Target, the small subunit of bacterial acetolactate synthase: MRKHTISVLVENKFGVLARVAGLFSGRGYNICSLTVNQTHNPKFSQMTIVTSGDEAVLEQINKQLNKLVDVISVNDLTGSDFIESEMVLLKIKATDFEQRSKIIQLVEIFKGKIALVNSEEIGIEIHGHAEKIDNFIDLLSEFEILETARSGRVAISRNIGSIQIQERK

Starting design, a 67-residue minibinder: SDKALLEKKDGIALYRFKTFDSAIAYGLGVVYQPERYELLMFRPDRERPGHFLIRVRFKPGAEDNLN

This is the structural model for those sequences.
Amino acid sequence: MRKHTISVLVENKFGVLARVAGLFSGRGYNICSLTVNQTHNPKFSQMTIVTSGDEAVLEQINKQLNKLVDVISVNDLTGSDFIESEMVLLKIKATDFEQRSKIIQLVEIFKGKIALVNSEEIGIEIHGHAEKIDNFIDLLSEFEILETARSGRVAISRNIGSIQIQERK
Amino acid sequence: SDKALLEKKDGIALYRFKTFDSAIAYGLGVVYQPERYELLMFRPDRERPGHFLIRVRFKPGAEDNLN
Repeated sequence: MRKHTISVLVENKFGVLARVAGLFSGRGYNICSLTVNQTHNPKFSQMTIVTSGDEAVLEQINKQLNKLVDVISVNDLTGSDFIESEMVLLKIKATDFEQRSKIIQLVEIFKGKIALVNSEEIGIEIHGHAEKIDNFIDLLSEFEILETARSGRVAISRNIGSIQIQERK
Repeated sequence: SDKALLEKKDGIALYRFKTFDSAIAYGLGVVYQPERYELLMFRPDRERPGHFLIRVRFKPGAEDNLN
């Protein structure tokens, strides 16, 4: 099942997130991840939705999102050139020197940050492409991960040009 | 040596390591010399449990030996 990354620009109105999410749930579309926050202009919010499905499903998602009154634009970034990033915070049980040393060296290799250290735990921040984060977590298979908080993918187009705001909605 | 070259093309090498410690040591060498190397991938080998894969790009003029 192929994953697609969709960028959605919305007016920052009460209930808009629920309407977008409701569209997906009501039609049985899968949401692999969803991010949302205000843009530099507080009247608007940007959402990055990662979903799985074939091209017909994605065409329907695009059409249905564009029908929502608060949706300004929908940009399917899949198959185009885009910039993306994701962040994870991890807390790992690390009670002996060998475990702690391996974890700290892995964090160095992945250019992460140590956010917490005490006698029993190490807290870590890693950012980058989703695959980098997946690989880091997979390398921790011999360790006990106590807590994970993962943002999900954020993405913007690399294409030269401006995003056009469609005011019909 | 724990390190085996699986593939090298266009300045990009894929290595397999028999131990976690040897993979970590190599990975540190790569990231501490960013003028020579770029780490592209580090993960467990899904086909050989207990082994690890590192993909590295060699910048122009760099050799594939870390010392």

The site is largely helical. Target residues Leu106, Ile109, Phe110 and Leu139 form a hydrophobic patch, bordered by the polar Lys102, Gln105, Glu108, Asn135 and Asp138 and by the loop residues Glu142 and Phe143. The binder meets this surface with its first helix, its third and fourth strands and a loop. All structures and binding outcomes described here are computed, and none has been measured. Each candidate is made from, and compared with, the best design so far, called the parent sequence.

The first candidate has leucine in place of Arg43, a residue on the binder's third strand that rests against target Asn135. It ranks lower than the parent sequence. Leucine still reaches Asn135, so the cost may come from removing a charged side chain at the polar edge of the site.

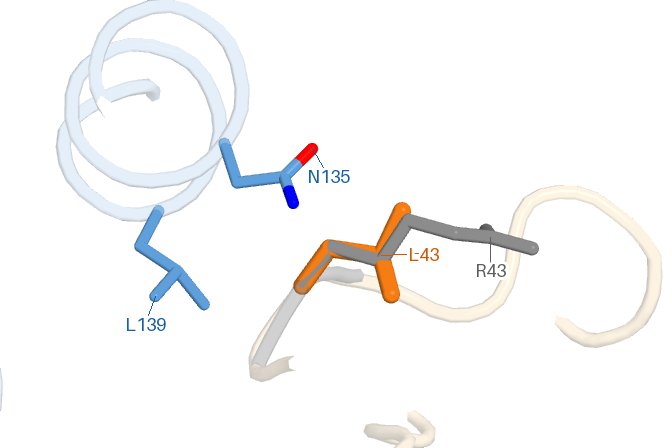
Leucine (orange) in place of binder Arg43 (gray), with target Asn135 and Leu139 (blue). The close-ups each come from a single predicted structure, whose polar contacts are dashed; some don't hold up in repeat predictions, and the text doesn't count them.

Methionine in place of Phe20 alters a residue of the binder's first helix that touches target Lys102, Leu106, Glu142 and Phe143. The ranking is about the same, and the parent sequence is kept. Methionine lies against target Leu139 and Glu142, which suggests that a flexible nonpolar side chain can find a different but comparable fit here.

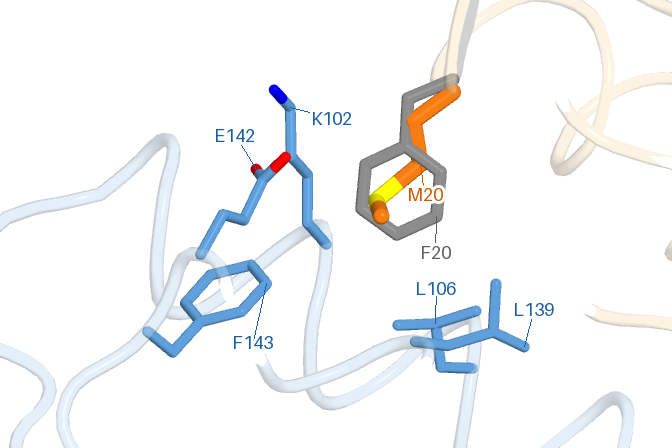
Methionine in place of binder Phe20, with target Lys102, Leu106, Leu139, Glu142 and Phe143.

Further along that helix, binder Leu28 contacts target Gln105, Glu108 and Ile109. With glutamine in place of Leu28, the candidate ranks lower. Glutamine hydrogen-bonds to Gln105 and still touches Ile109, but no longer meets Glu108. The new bond apparently fails to make up for leucine's nonpolar fit.

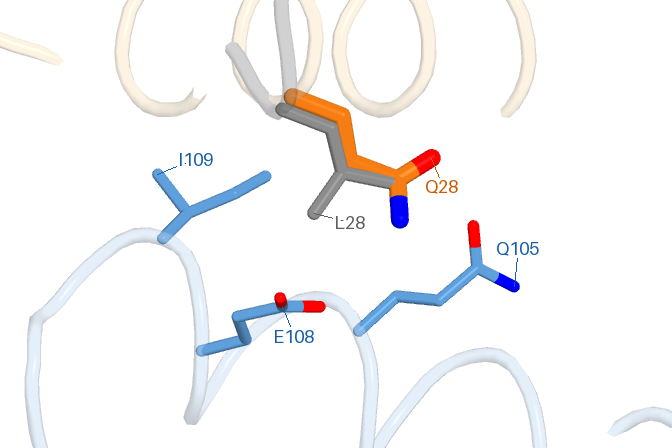
Glutamine in place of binder Leu28, with target Gln105, Glu108 and Ile109.

The next mutation puts lysine in place of Gly29, a binder helix residue with no stable contact to the target. This candidate ranks higher and becomes the parent sequence. Lysine makes no lasting contact either, so the contacts do not explain the gain. It may stabilize the helix, which glycine tends to weaken, or add a favorable charge at a distance from the target's acidic residues.

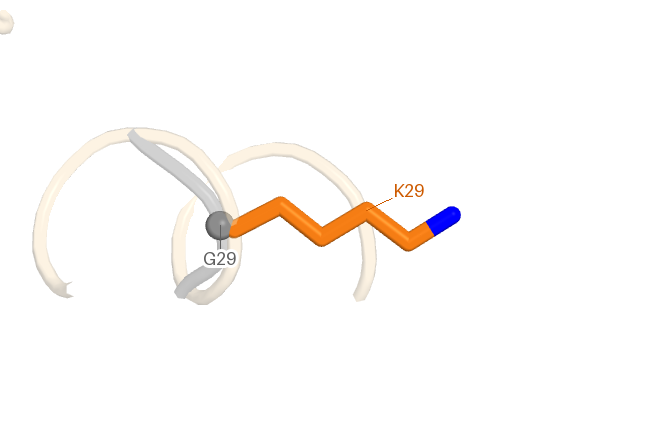
Lysine in place of binder Gly29, with no target residue near enough to be drawn.

Binder Tyr32, also in the first helix, hydrogen-bonds to target Glu108 in the starting design and simply leans on it in the current parent sequence. Arginine in place of Tyr32 ranks higher, and the mutation is carried forward together with Lys29. The arginine forms a salt bridge with Glu108. Pairing this carboxylate with a long, positively charged side chain is the likely source of the improvement.

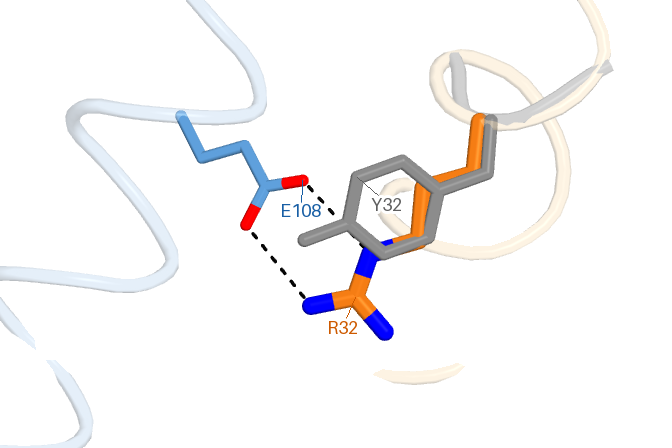
Arginine in place of binder Tyr32, with target Glu108.

Isoleucine in place of Phe42 changes the residue on the binder's third strand that spans target Leu106, Ile109, Phe110 and Leu139. The result ranks lower. Of these partners, isoleucine keeps only Phe110 and Leu139. Elsewhere, binder Phe20 loses target Leu139 and Glu142, while binder Ile24 trades target Lys102 for Ile109. The smaller, branched side chain seems unable to cover the patch as the ring does.

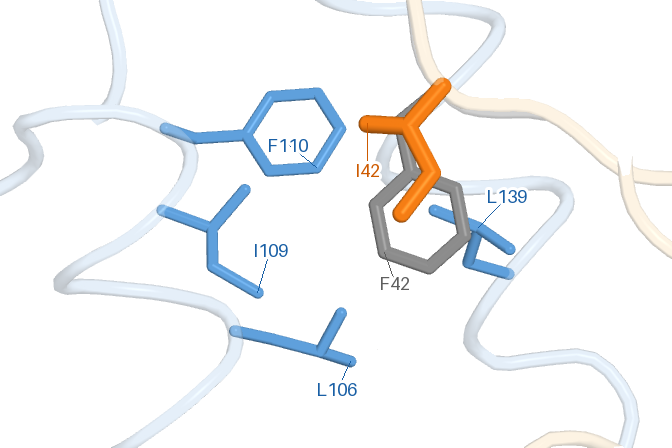
Isoleucine in place of binder Phe42, with target Leu106, Ile109, Phe110 and Leu139.

On the fourth strand, binder Phe52 sits against target Leu139. A candidate with valine in place of Phe52 ranks lower than the parent sequence. Valine has no persistent contact with the target, and binder Phe20 also parts from target Glu142. Although valine generally suits strands, it is probably too short to reach the patch from here.

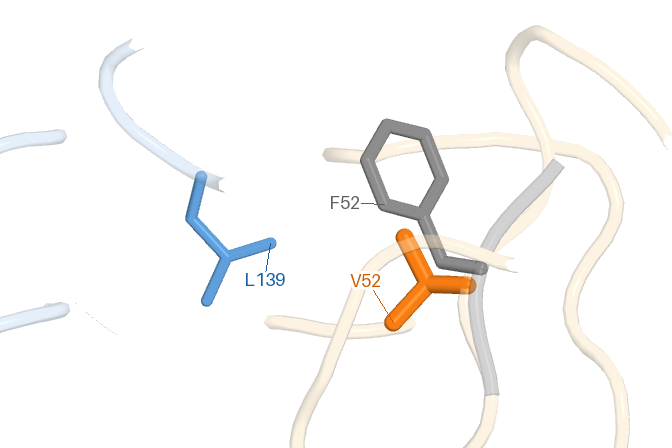
Valine in place of binder Phe52, with target Leu139.

Another candidate carries lysine in place of Pro44, which lies on the binder's third strand against target Asp138 and Leu139. Its rank is essentially unchanged, so proline stays. Lysine keeps both contacts and adds hydrogen bonds to the backbone of Asp138 and to target Ser141, but the salt bridge from binder Arg46 to Asp138 disappears. These gains and losses may cancel.

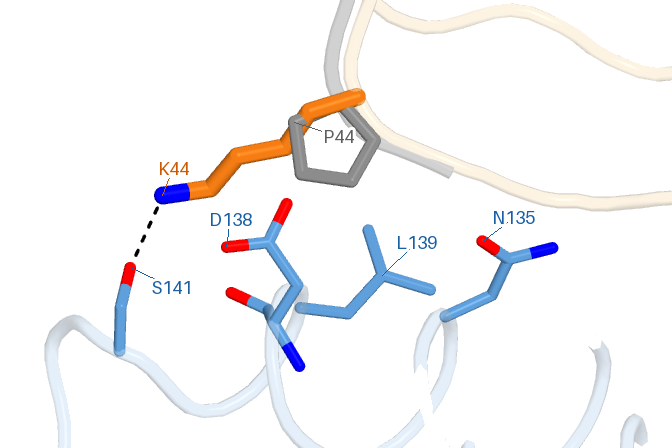
Lysine in place of binder Pro44, with target Asn135, Asp138, Leu139 and Ser141.

In the current parent sequence, Phe20 of the binder helix contacts target Leu106, Leu139 and Glu142. Leucine in place of Phe20 ranks about level with it and is not adopted. Leucine only grazes Leu139 and Glu142, while binder Ile24 picks up target Ile109. Taken with the methionine result, this suggests that the design depends little on an aromatic ring at this position.

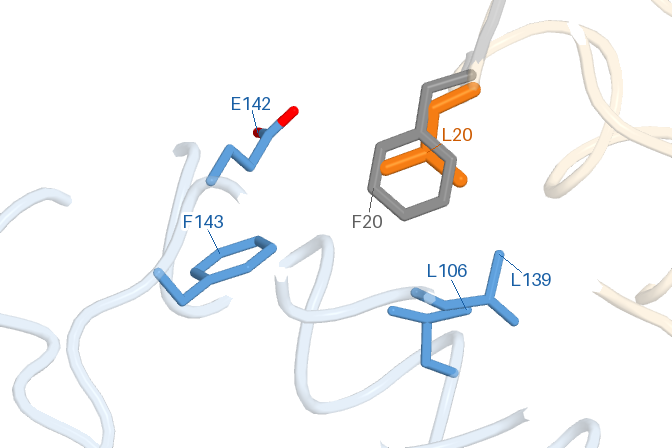
Leucine in place of binder Phe20, with target Leu106, Leu139, Glu142 and Phe143.

Lysine in place of Arg43 returns to the binder strand position that touches target Asn135. The candidate ranks about the same, and arginine is retained. Lysine preserves the Asn135 contact, as leucine does, so the difference between those two mutations plausibly lies in lysine's charge and polarity.

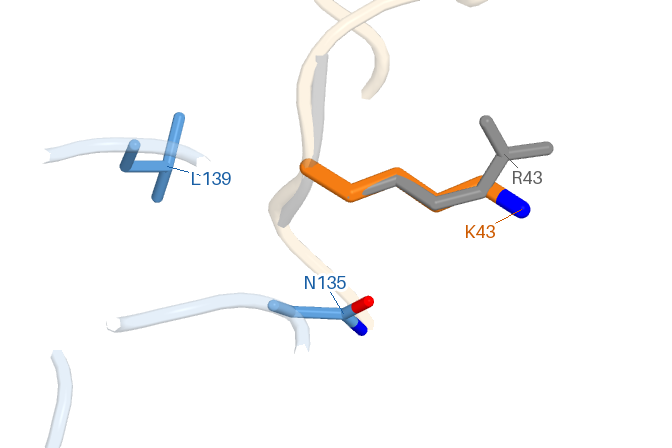
Lysine in place of binder Arg43, with target Asn135 and Leu139.

Binder Leu39, on the same strand, makes only glancing contact with target Ile109. Methionine in place of Leu39 brings no appreciable change in rank, and the parent sequence stands. Methionine brushes Ile109 just as lightly, consistent with an exchange of similar nonpolar side chains at the margin of the interface.

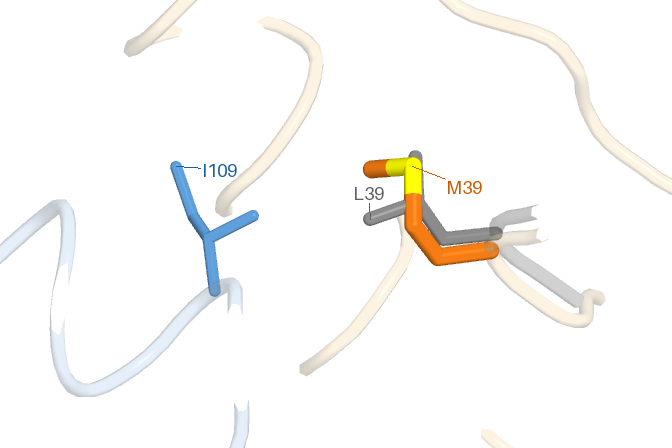
Methionine in place of binder Leu39, with target Ile109.

With phenylalanine in place of Leu28, a ring enters the binder helix where leucine meets target Gln105, Glu108 and Ile109. This candidate ranks lower. Phenylalanine touches the same residues, so the contacts alone give no explanation. Given the glutamine result, the position may need leucine's size and shape as well as its nonpolar character.

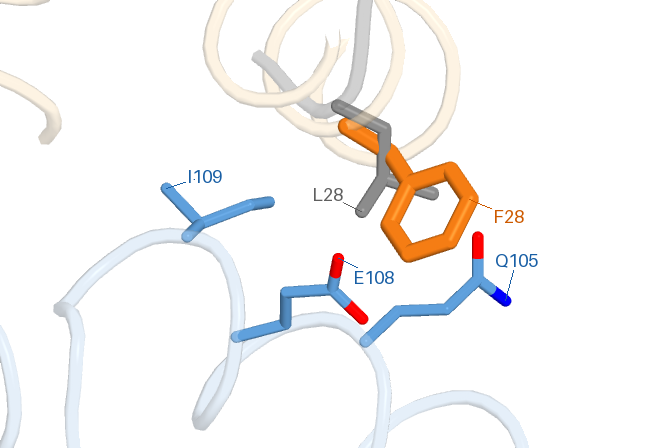
Phenylalanine in place of binder Leu28, with target Gln105, Glu108 and Ile109.

Next comes isoleucine in place of Arg43, the binder's strand contact to target Asn135. It ranks lower than the parent sequence. The contact persists, and isoleucine is normally well suited to a strand, so the loss of a charged, water-compatible side chain is again the more likely cause.

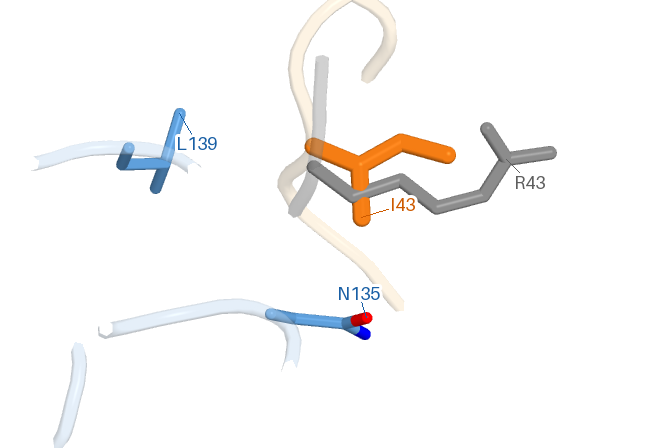
Isoleucine in place of binder Arg43, with target Asn135 and Leu139.

At the same binder position, where arginine adjoins target Asn135, a further candidate has phenylalanine in place of Arg43. The design ranks lower. The ring also lies against Asn135, suggesting that a larger nonpolar surface cannot substitute for what arginine and lysine share.

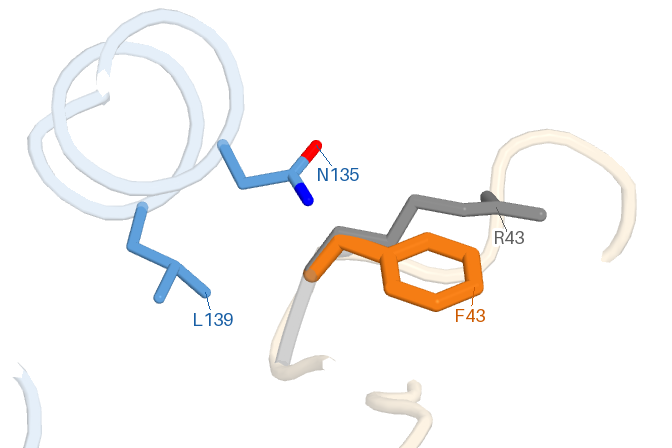
Phenylalanine in place of binder Arg43, with target Asn135 and Leu139.

Binder Gly27, in the first helix, lightly touches target Ile109. Isoleucine in place of Gly27 ranks far lower. The binder can no longer be placed on the target with confidence, so no new contacts can be assigned. One possibility is that a bulky, branched side chain has no room here and disturbs either the binder's fold or its approach to Ile109.

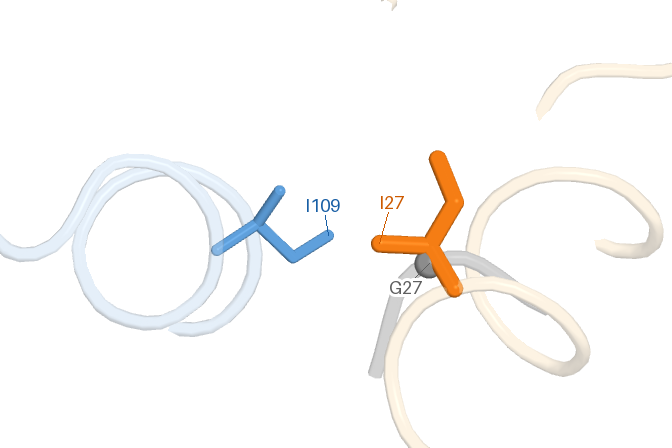
Isoleucine in place of binder Gly27, with target Ile109.

Glutamate in place of Leu28 introduces a charge at the binder helix position that contacts target Gln105, Glu108 and Ile109. Against the parent sequence, it ranks lower. Glutamate touches and hydrogen-bonds to Gln105, but loses Ile109 and sits close to the likewise negative Glu108. Binder Phe20 also loses target Leu139. Charge repulsion probably adds to the cost of giving up leucine's fit.

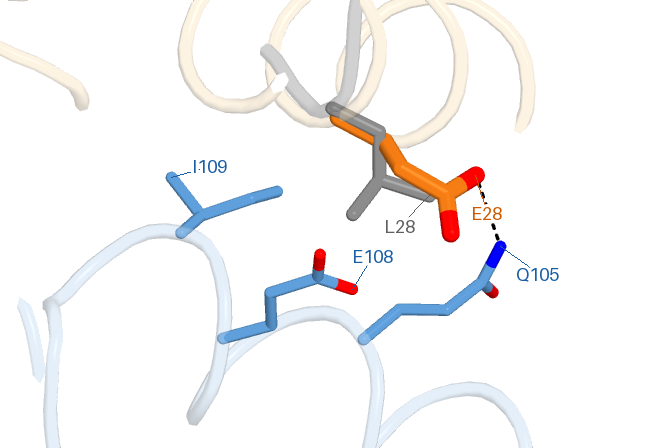
Glutamate in place of binder Leu28, with target Gln105, Glu108 and Ile109.

Arg32 of the binder helix forms a salt bridge with target Glu108. The candidate with valine in place of Arg32 ranks lower. Short and uncharged, valine holds no regular contact with the target, which supports the inference that arginine helps through its reach and charge.

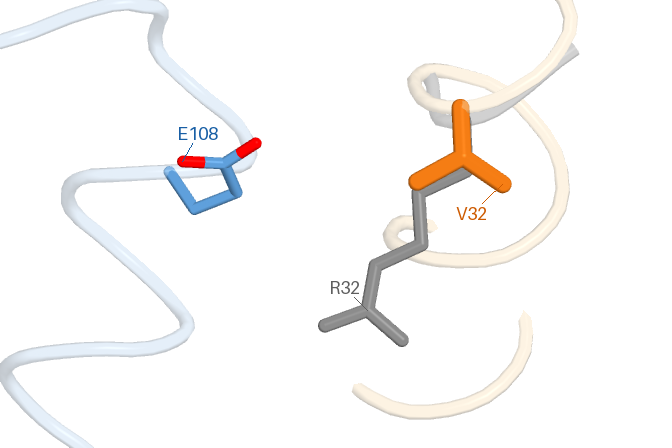
Valine in place of binder Arg32, with target Glu108.

The best design overall has lysine in place of Gly29 and arginine in place of Tyr32. It ranks far higher than the starting design, and its interface is predicted with confidence.

Final sequence: SDKALLEKKDGIALYRFKTFDSAIAYGLKVVRQPERYELLMFRPDRERPGHFLIRVRFKPGAEDNLN

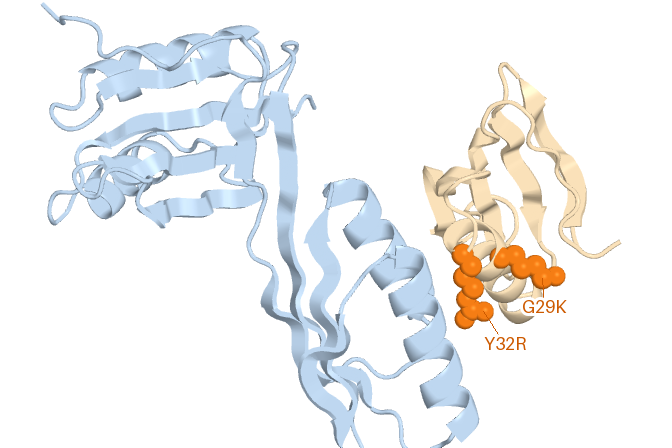
The whole final complex, with the target in pale blue, the binder in pale orange and the side chains of binder Lys29 and Arg32 as orange spheres.

The predictions favor a binder that covers the target's hydrophobic patch with well-fitted nonpolar side chains. On the strands, binder Phe42 spans target Leu106, Ile109, Phe110 and Leu139, and binder Phe52 reaches Leu139. Both rings are preferred to the smaller branched residues tried. On the helix, binder Leu28 is favored over glutamine, glutamate and phenylalanine. Binder Ile24 and Val31 extend the nonpolar face, though neither is tested by mutation.

Around the patch, the predictions favor complementary charge, most clearly binder Arg32 opposite target Glu108. The modelled interface also pairs binder Asp21 with target Lys102, despite the nearby target Glu98, and binder Arg46 with target Asp138, but no candidate isolates either pair. Binder position 43 does best with arginine or lysine, and position 29 does better with lysine than glycine even without a steady contact. Binder positions 20, 39 and 44 tolerate the mutations tried without gaining from them. For predicted binding, the changes to avoid in the binder are bulk at Gly27, smaller branched residues at 42 and 52, nonpolar residues at 43, a short uncharged residue at 32, and polar, acidic or aromatic replacements for Leu28.